# Sequence changes in a minibinder against a thioesterase domain-containing protein

The target is a thioesterase domain-containing protein from Pseudomonadota.

Target sequence: MKADERHLNPLGGVHGGFAATVLDSVTGCAVHSMLEAGVGYGTIDLNIKMCRPIPQNVELLATGNVINLSKNLGISEGKIVDENGKIYAYASATCMIIRK

Starting binder: MSRLERLARLLALRFRQMVPIDFPFQLVPRVGGKTLTVRFRPEEKTILVRADDGEWREFEYPDDPPDRDEEEELEGVSVAEILEALVEALAAQ

The predicted pose of the binder on its target:
Amino acid sequence: MKADERHLNPLGGVHGGFAATVLDSVTGCAVHSMLEAGVGYGTIDLNIKMCRPIPQNVELLATGNVINLSKNLGISEGKIVDENGKIYAYASATCMIIRK
Amino acid sequence: MSRLERLARLLALRFRQMVPIDFPFQLVPRVGGKTLTVRFRPEEKTILVRADDGEWREFEYPDDPPDRDEEEELEGVSVAEILEALVEALAAQ
């Protein structure tokens, strides 16, 4: 991912809403990747920690992985990292698993 | 189109349905005792996949929408099943 001037807050920093949108997506994708066909999910909690300022015009990678998957709940985490693995933001998510 | 390329296309189409924001991301699921790394780079129009510490395999990210047969296939297959098939196809190479 790369933040640009469209993502800046009034003080010139990258908007936290941009990081939240990215982290919501990858934590949800991680859970969904573990579900059977026809099984849905919905995120019911997303907790975000901003670890370092996200630089403008620097390409970063969003990663997602499942921590725990039970019948009705998926727990996942997401990170925004650079090529050296330095963490700029972290999220944990709780997803409700929706079965027909 | 090769089987591996077909599987990568299906995975990309499924993620396009789930993620409306066009950003690079990575998932690292455990599949059949192996670690699969899938890195999705929409702006470069590429998908990278690797089993364990193997070589990266690169495929095109589709621009076109799924056709009717692909839409039906996506409804009947899980991401987990696509990932399992990818690991098997990578091992067969």

All structures and outcomes here are computed predictions, and none has been checked by experiment.

## Mutant 1

Introduced together into the starting binder, M18→I, F23→L, Q26→E and D69→E are a large setback for predicted binding. Originally, binder M18 lies against target C29 and H32, and binder F23 against target V22 and A62. Binder Q26 hydrogen-bonds to target A62 and G64, backbone to backbone, while D69 has no stable contact. The mutant cannot be placed reliably, and no single change can be blamed. The starting design stays.

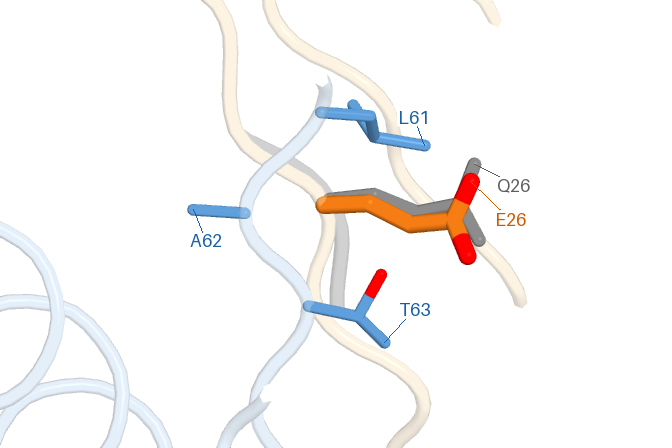
Binder Q26→E near target L61, A62 and T63, with the old side chain gray, the new one orange and target residues blue. These views use one predicted model apiece and draw its polar contacts as dashes; a bond that most other predictions lack is treated as absent in the text.

## Mutant 2

Predicted affinity after F25→I stands far above that of the starting design. In the binder's first strand, phenylalanine touches target V26 and A62, whereas isoleucine keeps only V26. Binder M18 trades target C29 for Y41 and a backbone hydrogen bond to target S25, and binder Q26 loses its bond to target G64. A smaller, β-branched side chain may suit both the strand and this hydrophobic patch. F25→I is carried forward.

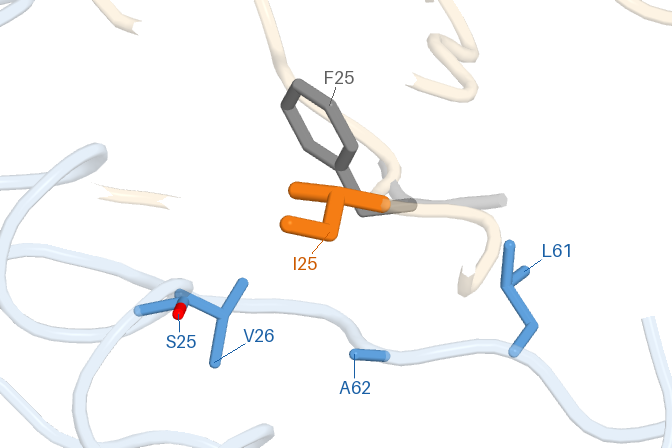
Binder F25→I among target S25, V26, L61 and A62.

## Mutant 3

The M18→E mutant, built from the best design so far, is predicted to be a much weaker binder. Methionine, in the binder's first helix, rests against target Y41 and makes the backbone hydrogen bond to target S25. With glutamate, no dependable bound arrangement emerges, perhaps because a carboxylate is costly to strip of water at the interface. M18 stays.

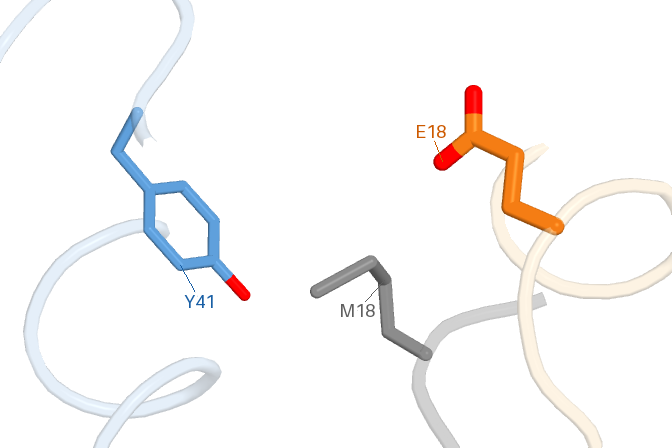
Binder M18→E near target Y41, with the mutant laid onto the earlier design's pose.

## Mutant 4

The modelled interface after A80→P is plausibly less stable. Alanine, in the binder's third helix, only grazes target S33, while proline meets target S33, M34 and L35. Binder M18 and L27 also gain target C29. These added contacts do not explain the decline, and the change is set aside.

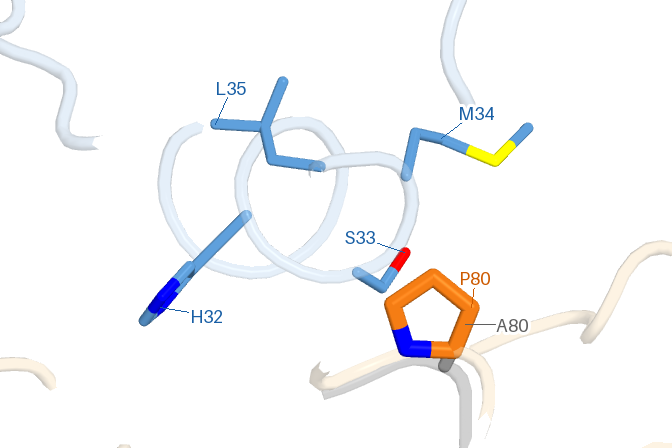
Binder A80→P beside target H32, S33, M34 and L35.

## Mutant 5

Together, M18→L, R39→D, G76→E and V77→N are predicted to destabilize the complex strongly. Beforehand, binder M18 engages target S25 and Y41, binder G76 and V77 brush target A37, and binder R39 has no regular partner. The mutant's placement is uncertain. Either the loss of methionine or the shift toward negative charge could contribute, but their effects cannot be separated. None is kept.

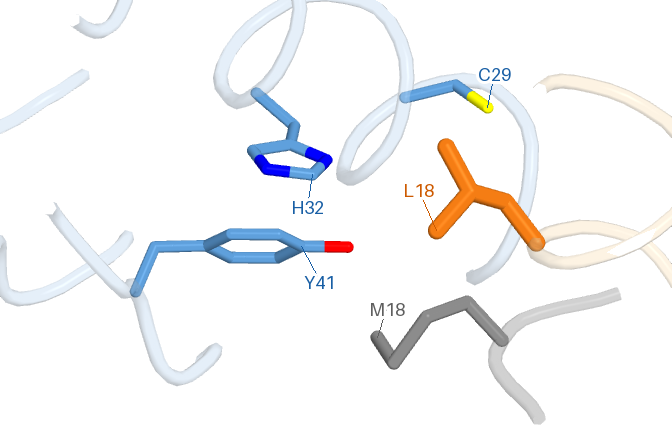
Binder M18→L near target C29, H32 and Y41.

## Mutant 6

Introduced into this binder, V19→G is a major setback for computed binding. The loop valine sits against target S25, and glycine holds no lasting contact. The binder shifts, separating its P20 from target T21 and its I21 from target F18. Glycine removes a nonpolar side chain and frees the backbone, which probably loosens the loop. V19 stays.

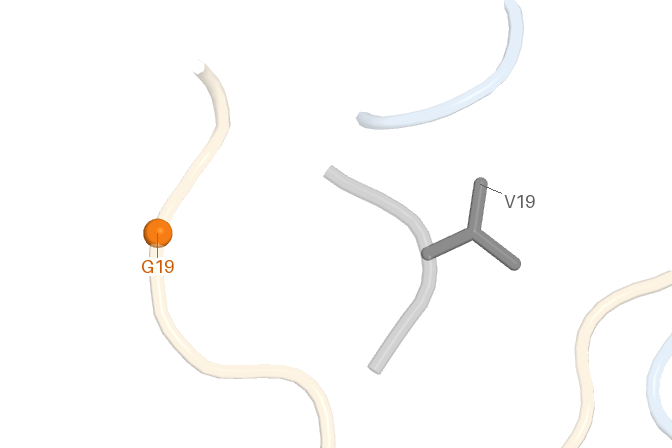
Binder V19→G, with the old binder laid onto the new pose and no target residue close enough to draw.

## Mutant 7

Expected affinity after P24→V falls far below that of the best design so far. This loop proline, just before the binder's first strand, touches target L61 and shares a backbone hydrogen bond with target A62. The valine mutant has no well-defined binding position. Since both residues are nonpolar, proline's ring may matter by holding the backbone in shape for pairing. P24 stays.

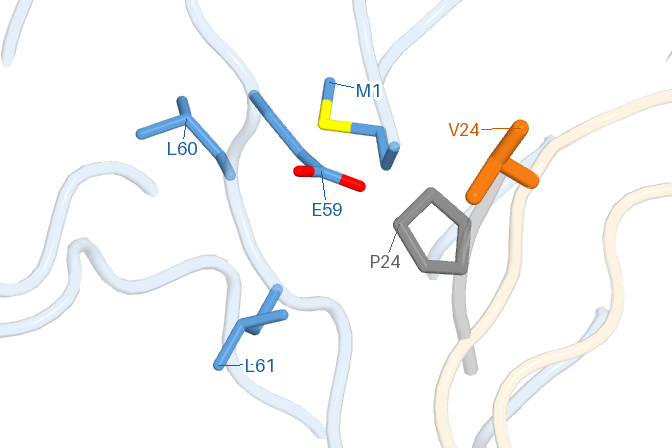
Binder P24→V near target M1, E59, L60 and L61.

## Mutant 8

The mutant combining P20→L, I21→L, F23→Y and V77→A is predicted to bind far more weakly than the best design so far. Before the changes, binder P20 and I21 together cover target F18, T21 and V22, and binder V77 skims target A37. Binder F23 nestles among target F18, V22, L60, L61 and A62. The new contacts cannot be assigned with confidence. A tyrosine hydroxyl may suit that nonpolar site poorly, though the other changes could matter as much. All are dropped.

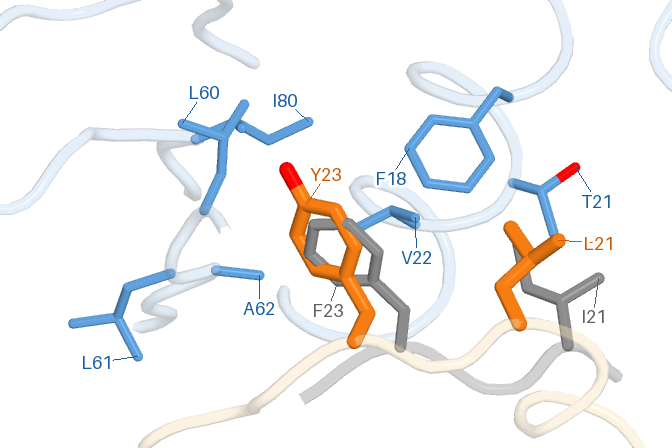
Binder F23→Y and I21→L among target F18, T21, V22, L60, L61, A62 and I80.

## Mutant 9

After V28→T, the modelled interface is plausibly more stable. Valine, in the loop after the binder's first strand, has no persistent contact, while threonine lightly touches target G64 and N65. Binder Q26 recovers its backbone hydrogen bond to target G64, and binder M18 and L27 return to target C29. In exchange, binder F15 leaves target C29 and H32, and M18 loses its bond to target S25. Threonine keeps valine's branched shape but adds a hydroxyl, which may better suit this polar edge. V28→T is carried forward with F25→I.

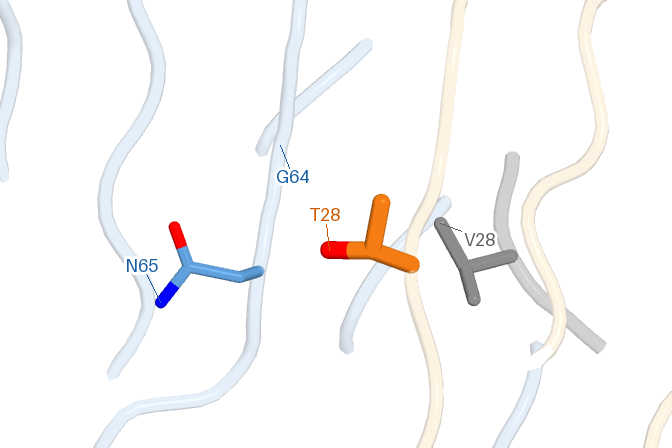
Binder V28→T beside target G64 and N65.

## Mutant 10

The computed outcome of M18→Q, V19→S, D22→E and F23→A is a greatly destabilized complex. Binder A23 touches only target M1, giving up the whole patch that phenylalanine covers. Binder Q18 keeps target H32 but swaps C29 for Y41, binder S19 hardly reaches target S25, and position 22 stays out of contact. Emptying the hydrophobic site is a likely contributor, although no mutant isolates it. None is kept.

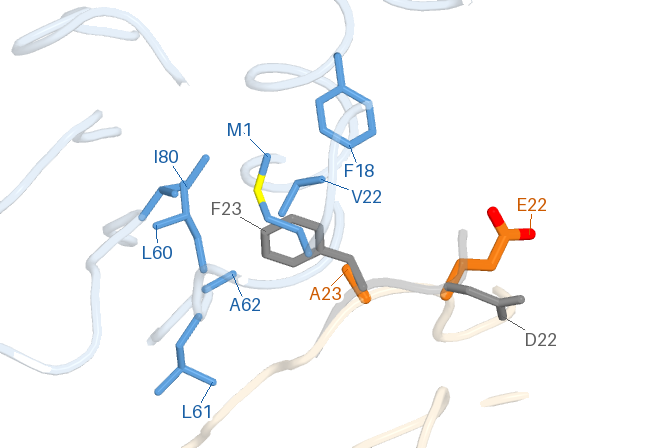
Binder F23→A and D22→E with target M1, F18, V22, L60, L61, A62 and I80.

## Mutant 11

Introduced together, M18→R, T28→S, S78→R and V79→H are a severe setback for predicted binding. In the best design so far, binder M18 meets target C29 and H32, and binder T28 grazes target G64 and N65. Binder S78 lies against target E36 and A37, and binder V79 against target S33. The mutant yields no trustworthy complex. A charge at binder position 18 may again be unwelcome, but its share of the loss is unknown. All are discarded.

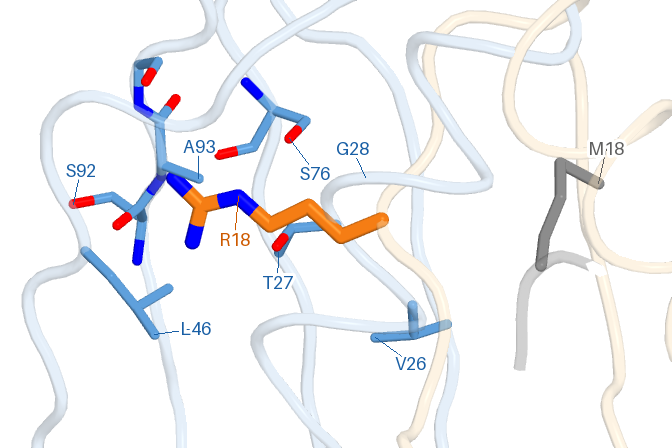
Binder M18→R, laid onto the earlier design's pose, near target residues including V26, T27, G28 and L46.

## Mutant 12

Predicted affinity after M18→E, now in the binder carrying T28, stands far below that of the best design so far. Here the methionine contacts target C29 and H32, and glutamate again leaves the binder's position unresolved. The same result from a different set of methionine contacts suggests that this position tolerates negative charge poorly. M18 stays.

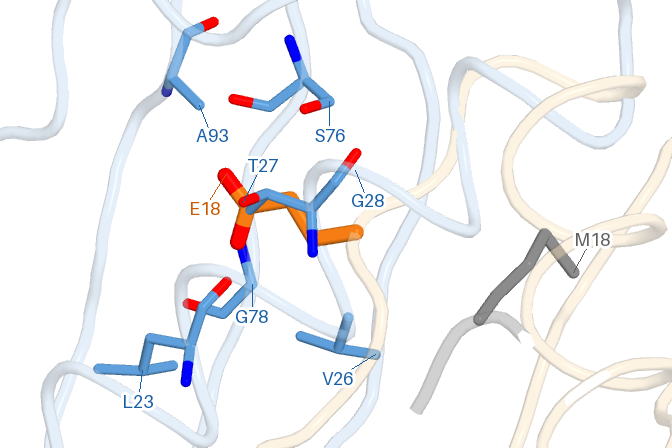
Binder M18→E, laid onto the earlier design's pose, near target residues including L23, V26, T27 and G28.

## Mutant 13

Built from the best design so far, the V79→Y mutant is expected to be the weaker binder. Valine in the binder's third helix touches target S33, and tyrosine extends this to target C29 and H32. The ring might crowd a surface that binder M18 already uses, but the contacts alone do not account for the loss. V79 stays.

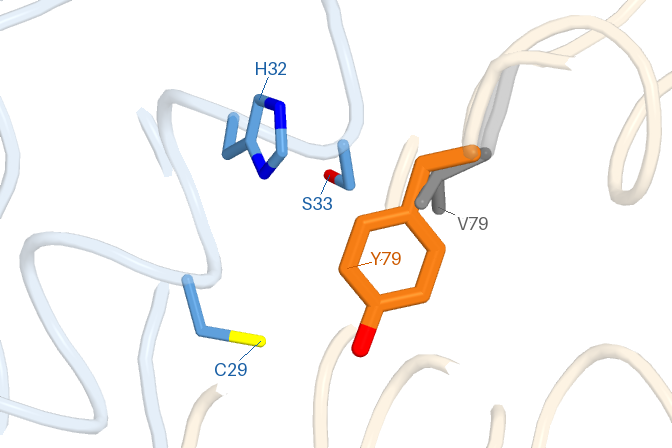
Binder V79→Y beside target C29, H32 and S33.

## Mutant 14

The computed interface after Q26→L is plausibly much less stable. In the binder's first strand, leucine retains the backbone hydrogen bonds to target A62 and G64 and the contact with target L61, and adds target T63. Binder R39 loses target L61. Such modest differences do not explain so large a drop, though a polar side chain may be preferable on this face of the strand. Q26 stays.

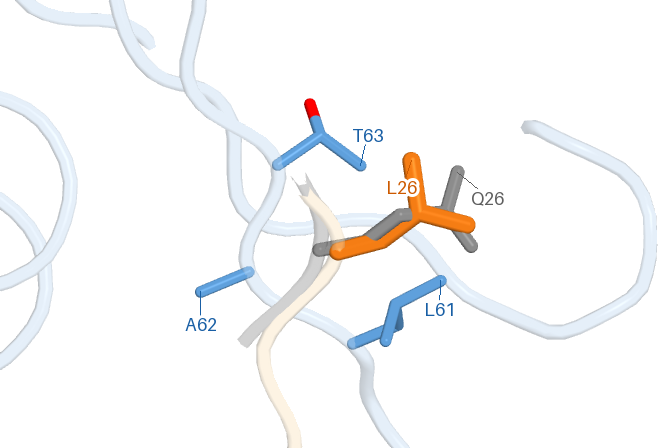
Binder Q26→L alongside target L61, A62 and T63.

## Mutant 15

Together, E55→P, P62→E, V77→I and A80→P are predicted to stabilize the complex. Binder loop positions 55 and 62 have no steady partner before or after, and position 77 loses its faint touch on target A37. Binder P80 gives up alanine's backbone hydrogen bond to target S33, keeps target M34 and adds L35. Binder F15 and V19 gain target C29, while binder I21 leaves target T21.

A80→P alone is unfavorable in mutant 4, before T28 is present, so the gain may come from its companions or from the altered context. All four changes are carried forward.

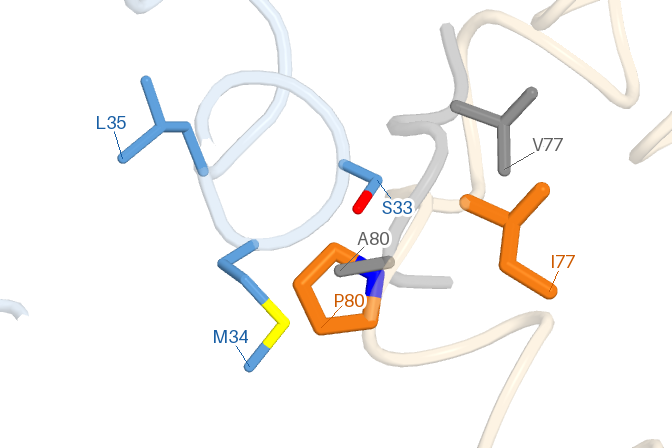
Binder A80→P and V77→I with target S33, M34 and L35.

## Mutant 16

Introduced into this binder, F15→Y, I25→V, Q26→L and S78→L are a large setback for modelled binding. Beforehand, binder F15, I25 and S78 touch target C29, V26 and E36, respectively, and binder Q26 pairs with the target strand. No reliable arrangement is found for the mutant. Q26→L is damaging alone in mutant 14 and may contribute here, while the other changes are untested singly. None is kept.

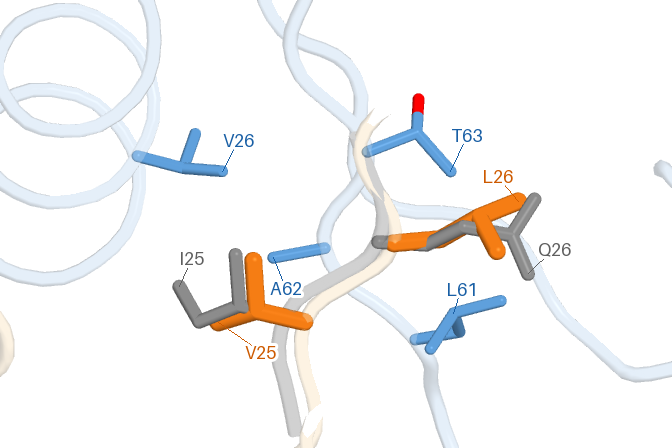
Binder Q26→L and I25→V near target V26, L61, A62 and T63.

## The resulting design and what the target wants

The best design overall is mutant 15, which carries F25→I, V28→T, E55→P, P62→E, V77→I and A80→P. Its interface is modelled with confidence, and it is predicted to bind far better than the starting design.

Final sequence: MSRLERLARLLALRFRQMVPIDFPIQLTPRVGGKTLTVRFRPEEKTILVRADDGPWREFEYEDDPPDRDEEEELEGISVPEILEALVEALAAQ

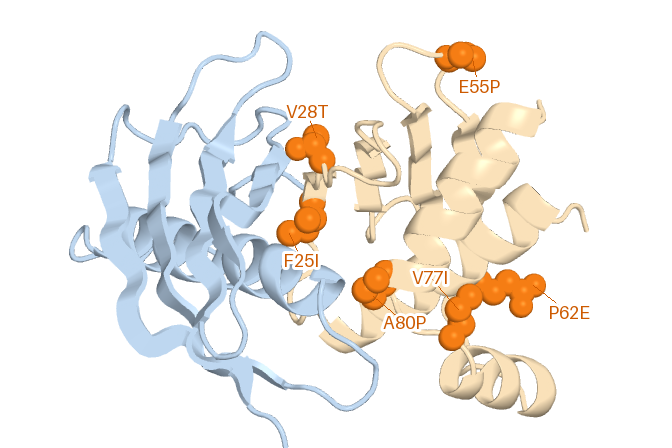
The whole final complex, with the target pale blue, the binder pale orange and side chains that differ from the start as orange spheres.

The predictions favor a binder that pairs its backbone with target A62 and G64 and covers the neighboring helix with nonpolar side chains. Along the binder's pairing segment, they prefer proline at 24, isoleucine over phenylalanine at 25, glutamine over leucine at 26 and threonine over valine at 28.

Binder F15, M18, V19 and L27 gather around target C29, and single changes support keeping methionine at 18 and valine at 19. Binder F23 fills the hydrophobic patch between target F18, V22 and L60 to A62, although its replacements are tested only in combination. Near target S33 to L35, compact valine is favored over tyrosine at binder position 79, while proline at 80 is supported only alongside other changes.

The predictions argue against negative charge at binder position 18, glycine at 19 and replacing proline 24 with valine. They also caution against choosing a side chain just because it touches more of the target, since V79→Y, Q26→L and A80→P alone all do so and still lower predicted affinity.